Binding this site meant covering exposed hydrophobic side chains while accommodating the charges around them. The target was the putative Se/S carrier protein-like domain-containing protein from Eubacteriales, and the binder was a 90-residue helical miniprotein. All structures and binding outcomes here came from computational prediction, not from measurement.

Target sequence: MEYYYAGVEIRSHAFILERRLKDEGIKCEITYMPRELMTDLCNLGVRFQHENLRKAIDIIRHLGLPGCKLYKEVVTPDRLYYYDIHV

Starting binder: SNLTPEQKEELLSILSSFQDLAKKWEASGDLEILEMIKQNAVDALEQFIADNDLSKDQRDLVEIIIRMMKYAKSFEELIEFLSQAKELAQ

Computed backbone of the complex, before any changes:
Amino acid sequence: MEYYYAGVEIRSHAFILERRLKDEGIKCEITYMPRELMTDLCNLGVRFQHENLRKAIDIIRHLGLPGCKLYKEVVTPDRLYYYDIHV
Amino acid sequence: SNLTPEQKEELLSILSSFQDLAKKWEASGDLEILEMIKQNAVDALEQFIADNDLSKDQRDLVEIIIRMMKYAKSFEELIEFLSQAKELAQ
């Protein structure tokens, strides 16, 4: 199962994003970002599944939250990898 | 926010009152008190929704604030979320 993380610079923006995603029928949750994705400014983001990716990208672009970054979580036998998705 | 001036004043008063309460008990580190403050803040915010004829956008704002109150896991986090909630309310 593939997961995505949207990180934010301002903690309240994670709750704004969560609300908007849920309003559009996207299952998601507030989460602490994986440590390697955490920034000095913020440790919160939103986690959601791959089947919602296109719709989530459109919502993120529309909201225009400052510094919002989207990452794909990839599981390998060796470790977890996170890749930037341009939004 | 798009709340009326009277609604803004009421919402900000609620948030400030609970922030003052959280600050009072912060040094205790008592998680049972933390959860009581959180529940009372949620109850006050739900009452605010019930007492005011809010538009969808106005109700969404307060629901976001309620979600933040429920998520807080420490006094420090609750105090910060209350500060950010006050910014959203303005």

The target's helical face presented Phe15 and Ile16 among Arg11, Ser12, Glu18, Arg19, Lys22 and Asp23, with Ile30, Tyr32 and Leu44 on nearby strands. The binder met this surface with helices 3 and 4.

The first design swapped the binder's Asp60 to Glu, Tyr71 to His and Gln84 to Asp, and it ranked better. On helix 4, Asp84 traded glutamine's hydrogen bonds to target Ser12 for a salt bridge with target Arg11. On helix 3, Glu60 packed on target Arg19, whose salt bridge passed from position 60 to binder Glu63, while binder Lys56 lost its bridge to target Asp23. The smaller His71 kept target Phe15 and Ile30 but let go of Tyr32 and Leu44. The extra acid near Arg11 plausibly helped, though no swap was isolated. All three were carried forward.

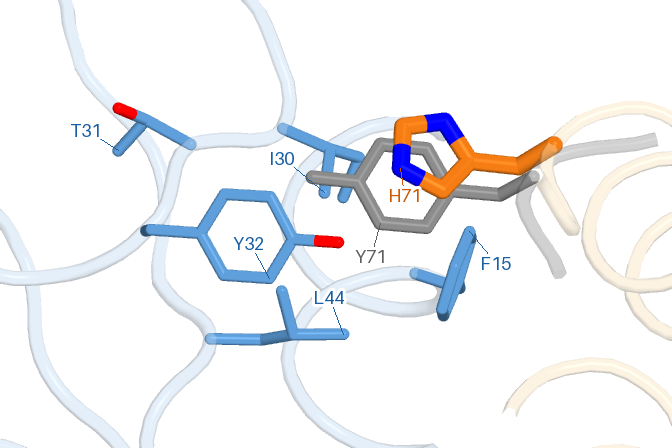
Tyr71 to His near target Phe15, Ile30, Tyr32 and Leu44, with the old side chain gray, the new one orange and target residues blue. Dashes in these pictures mark polar contacts in a single prediction; the text follows the consensus of the predictions, so the two can differ.

Changing Arg59 to Gln, Arg67 to Lys and Asp84 to Gln gave a far poorer predicted binder, with no reliable pose. Position 59 had made no steady contact, but Arg67, on helix 3, had lain against target Phe15 and paired with Glu18. Lysine lacks arginine's flat guanidinium group, and glutamine cannot form the salt bridge to target Arg11, so either could have mattered.

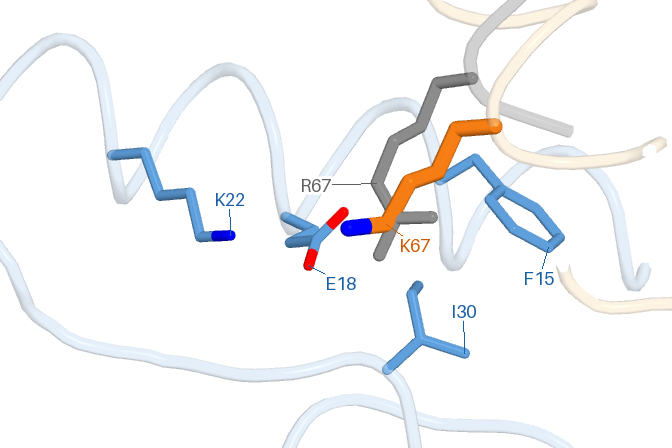
Arg67 to Lys beside target Phe15, Glu18, Lys22 and Ile30.

With Glu60 swapped to Gln and Glu63 to Arg, the design ranked worse. Gln60 still packed on target Arg19 and removed a negative charge near target Asp23. Arg63, however, hardly reached Arg19, and the salt bridge was gone. Facing a target arginine with another positive charge probably cost more than any relief gained.

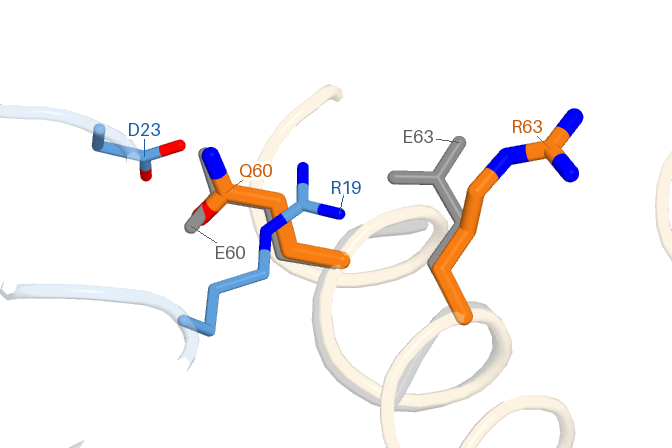
Glu60 to Gln and Glu63 to Arg near target Arg19 and Asp23.

Arg67 to Met together with Phe81 to Ala was predicted to destabilize the complex severely, and the binder could not be placed with confidence. Methionine offered no charge for target Glu18, while alanine removed the helix 4 ring that had touched target Arg11, Phe15 and Leu44. Both swaps likely thinned the cover around Phe15.

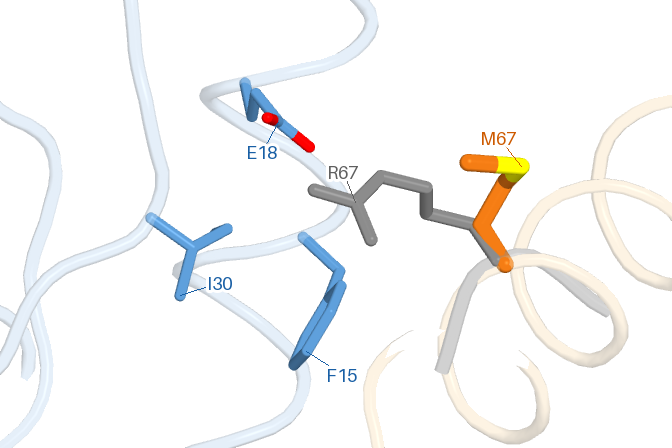
Arg67 to Met beside target Phe15, Glu18 and Ile30.

A design combining Glu63 to Gln, Met68 to Phe and Glu77 to Pro ranked far worse. Its pose was uncertain, leaving only the old contacts as clues. Glu63 had paired with target Arg19, the flexible Met68 had fitted against target Ser12 and Phe15, and Glu77 had hydrogen-bonded to target Tyr32. A rigid ring might have crowded helix 3, and proline might have disturbed helix 4.

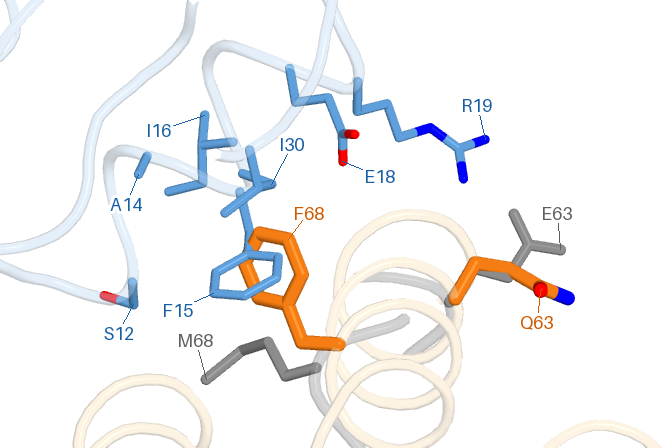
Met68 to Phe and Glu63 to Gln, laid onto the earlier pose, near target Ser12, Phe15, Ile16 and Arg19.

Returning Glu60 to Asp and Asp84 to Gln was predicted to be strongly deleterious, and no dependable pose emerged. This left His71 as the only change from the start, so histidine alone did not account for the earlier gain. The longer acid by target Arg19, the charge by target Arg11, or both appeared to be needed.

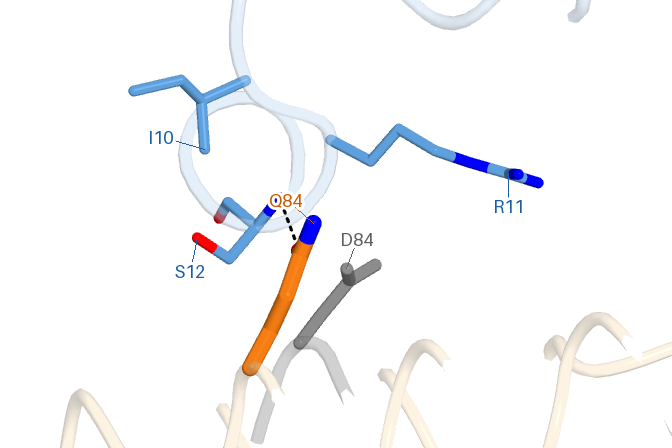
Asp84 to Gln near target Ile10, Arg11 and Ser12.

Swapping Gln7 to Leu and Phe81 to Leu produced a better predicted binder. Position 7, on helix 1, made no steady target contact in either form. Leu81 kept packing on target Arg11 and Phe15 but gave up Leu44, which binder His71 now reached. The smaller side chain may have let the surfaces settle together, although an indirect effect of Leu7 was not excluded. Both leucines joined the best design so far.

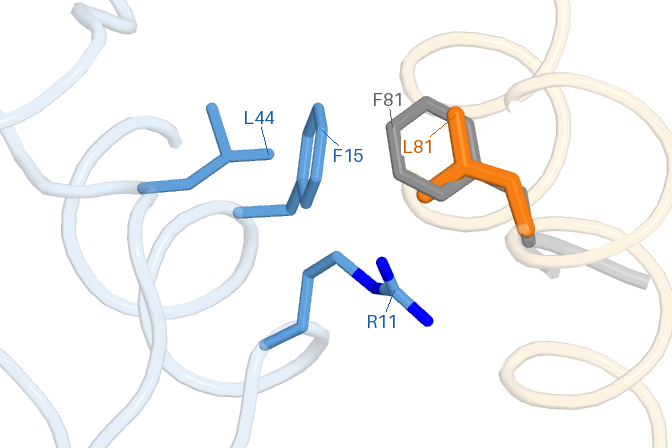
Phe81 to Leu beside target Arg11, Phe15 and Leu44.

Glu6 to Arg with Ser17 to Lys was predicted to be neutral. Both binder positions lay on helix 1 and had no steady hold on the target before or after, so the added positive charge probably had little to act on. Neither swap was kept.

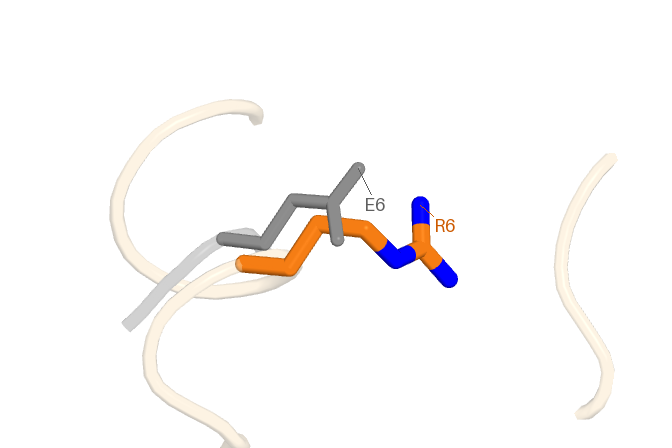
Glu6 to Arg, with no target residue close enough to draw.

When Leu81 became Ile and Leu88 became Ala, the binder was predicted to bind much more weakly and lost its defined placement. Isoleucine branches next to the backbone and may have fitted target Arg11 and Phe15 less well than leucine or phenylalanine. Alanine also removed the side chain that had rested on target Ser12 near the end of helix 4.

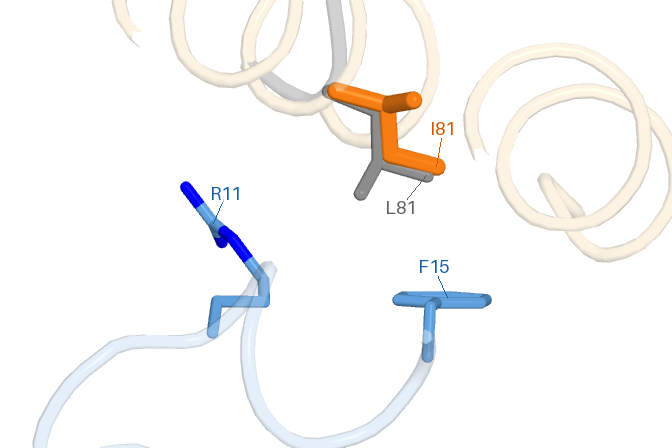
Leu81 to Ile, laid onto the earlier pose, beside target Arg11 and Phe15.

The pairing of Arg67 to Lys and Glu77 to Ala ranked far worse. Lys67 preserved the packing on target Phe15 and the bridge to Glu18, and like arginine it sat near target Lys22. Ala77 lost the hydrogen bond to target Tyr32, and binder His71 slipped off target Leu44. The visible losses were along the strands, but lysine could not be cleared, since listing the same partners does not mean fitting them equally well.

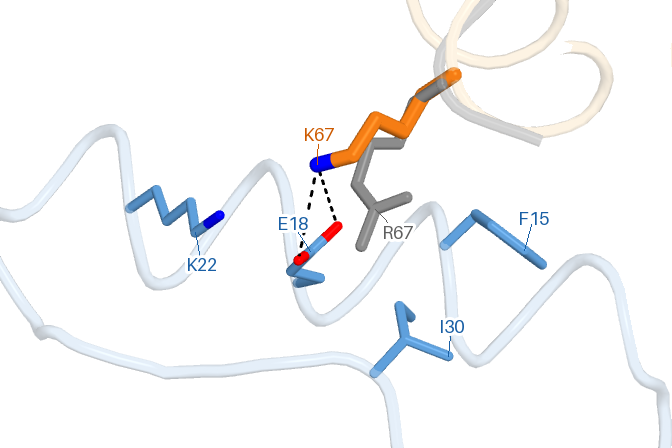
Arg67 to Lys near target Phe15, Glu18, Lys22 and Ile30.

Glu9 to Ser, Glu26 to Arg and Arg67 to Ala made a poorer predicted binder. The two helix 1 positions stayed clear of the target. Ala67 only grazed target Phe15 and could not pair with Glu18, making it the likeliest cause.

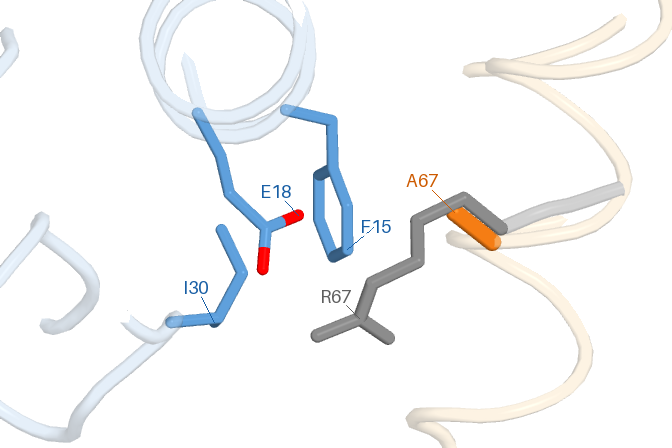
Arg67 to Ala beside target Phe15, Glu18 and Ile30.

Another design changed Met36 to Glu, Arg67 to Lys and Asp84 to Glu, and it ranked far worse, without a trustworthy pose. Met36, on helix 2, had no steady target contact, though a charge there might have affected the binder's own fold. The other swaps kept their charges but altered the geometry offered to target Glu18 and Arg11.

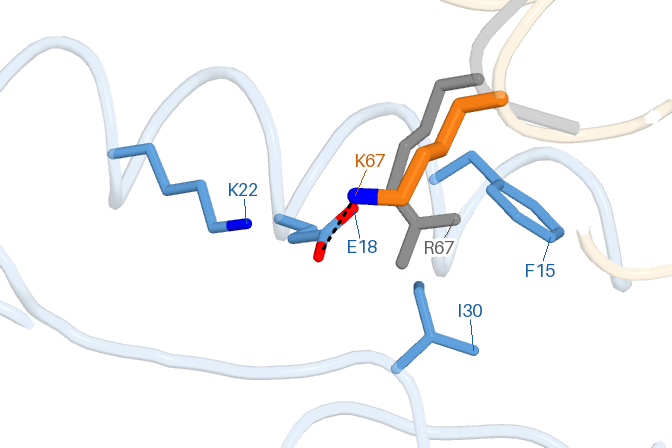
Arg67 to Lys with target Phe15, Glu18, Lys22 and Ile30.

Replacing Arg67 with Pro and Glu77 with Val was predicted to destabilize the complex greatly. No convincing arrangement was found. Neither new side chain could supply the polar contacts to target Glu18 and Tyr32, and proline, lacking a backbone NH, probably distorted helix 3 as well.

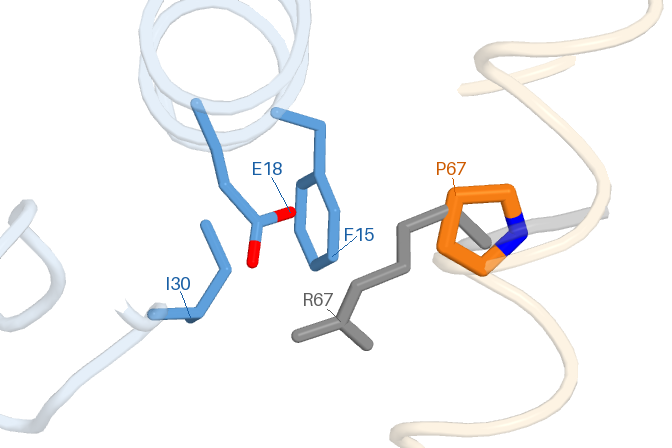
Arg67 to Pro near target Phe15, Glu18 and Ile30.

For His71 to Gln plus Asp84 to Gln, the prediction was much weaker binding and an unresolved pose. In the best design so far, His71 packed on target Phe15, Ile30, Tyr32 and Leu44 and also hydrogen-bonded to Tyr32. Glutamine can hydrogen-bond but has no ring to spread across that patch. The charge facing target Arg11 was reduced too, so the causes could not be separated.

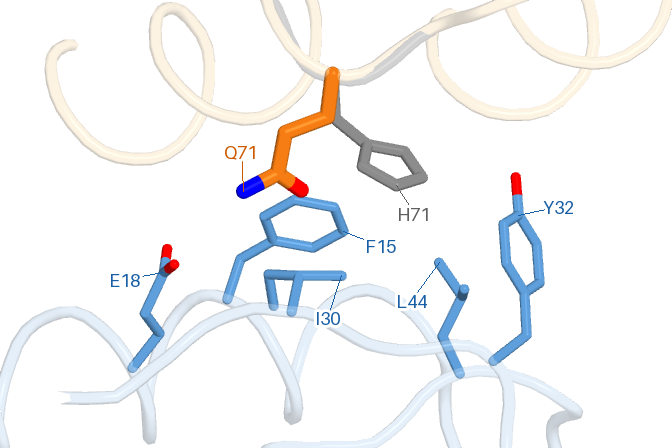
His71 to Gln, laid onto the earlier pose, among target Phe15, Glu18, Ile30, Tyr32 and Leu44.

Glu80 to Asp with Asp84 to Glu ranked far worse despite leaving the net charge unchanged. Asp80 still bridged to target Arg11, but Glu84 lost its bridge and hydrogen-bonded to the backbone of target Ser12. Binder Leu81 also stopped packing on target Phe15, as did binder Glu63 on target Arg19. The lengths of these helix 4 acids seemed to influence how the whole binder sat.

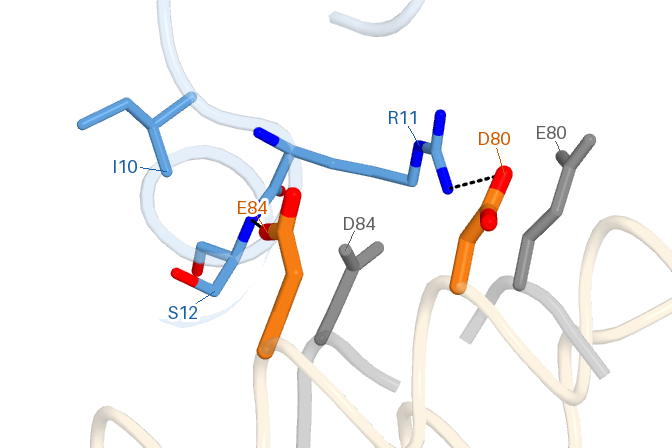
Asp84 to Glu and Glu80 to Asp near target Ile10, Arg11 and Ser12.

Swapping Glu60 to Gln and Ile64 to Leu was predicted to be highly deleterious and left the docking uncertain. Ile64, on helix 3, had nestled against target Phe15, Ile16 and Arg19. Gln60 had appeared earlier in a design that held its pose, which cast some suspicion on leucine's different branching, although neither swap was tested alone.

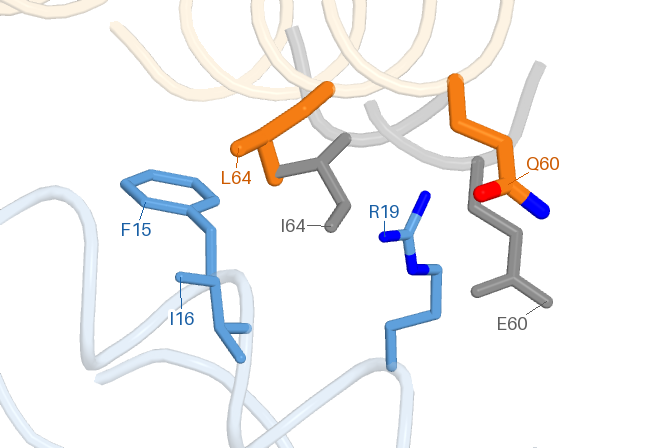
Ile64 to Leu and Glu60 to Gln beside target Phe15, Ile16 and Arg19.

With Lys70 changed to Arg and Lys73 to Gln, the design was predicted to bind more tightly. Arg70, on helix 3, made no steady target contact, just like the lysine before it. In the following loop, Gln73 packed on target Tyr32, which Lys73 had only brushed. A neutral amide may have lain more comfortably against the ring, but the gain belonged to the pair, and both were kept.

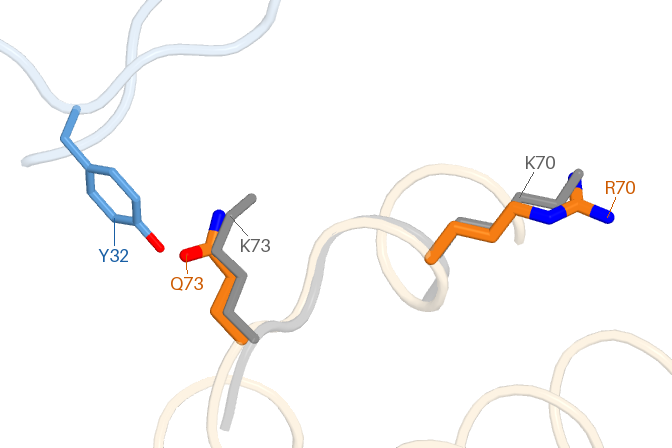
Lys73 to Gln and Lys70 to Arg near target Tyr32.

Trp25 to Tyr combined with Arg67 to Ala ranked far worse. Position 25, on helix 1, had no steady target contact with either ring. Ala67 again lost target Glu18 and most of its contact with Phe15, and binder His71 lost its hydrogen bond to target Tyr32. The contacts did not establish why this drop exceeded that of the earlier Ala67 design.

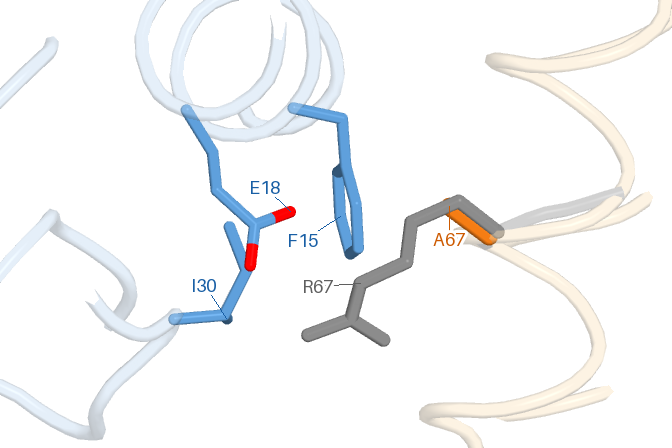
Arg67 to Ala near target Phe15, Glu18 and Ile30.

The best design overall carried Leu7, Glu60, Arg70, His71, Gln73, Leu81 and Asp84. It ranked far better than the start, and its predicted interface was confident.

Final binder: SNLTPELKEELLSILSSFQDLAKKWEASGDLEILEMIKQNAVDALEQFIADNDLSKDQRELVEIIIRMMRHAQSFEELIELLSDAKELAQ

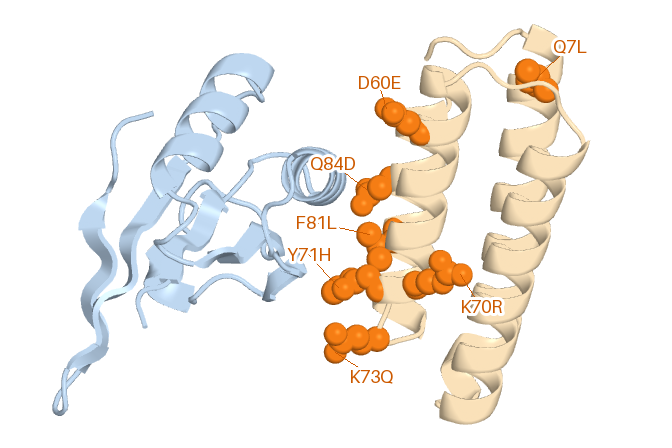
The final complex, with the target pale blue, the binder pale orange and side chains that differ from the start as orange spheres.

The predictions favored a closely fitted cover over target Phe15, built from binder Ile64, Arg67, Met68, His71 and Leu81, with Leu88 resting on target Ser12. Around it they favored complementary charges of suitable length: Glu80 and Asp84 for target Arg11, Glu63 and neighboring Glu60 for target Arg19, and Arg67 for target Glu18. Target Tyr32 was best served by polar side chains that could also pack, namely His71, Gln73 and Glu77.

Since swaps came in groups, the cautions were inferences. The predictions disfavored designs that replaced Arg67, neutralized or reversed the interface acids, cut packing residues down to alanine, or put proline in the contacting helices. Even seemingly mild exchanges at the interface, between Asp and Glu or Leu and Ile, often accompanied large predicted losses, suggesting that shape mattered here as well as chemical class.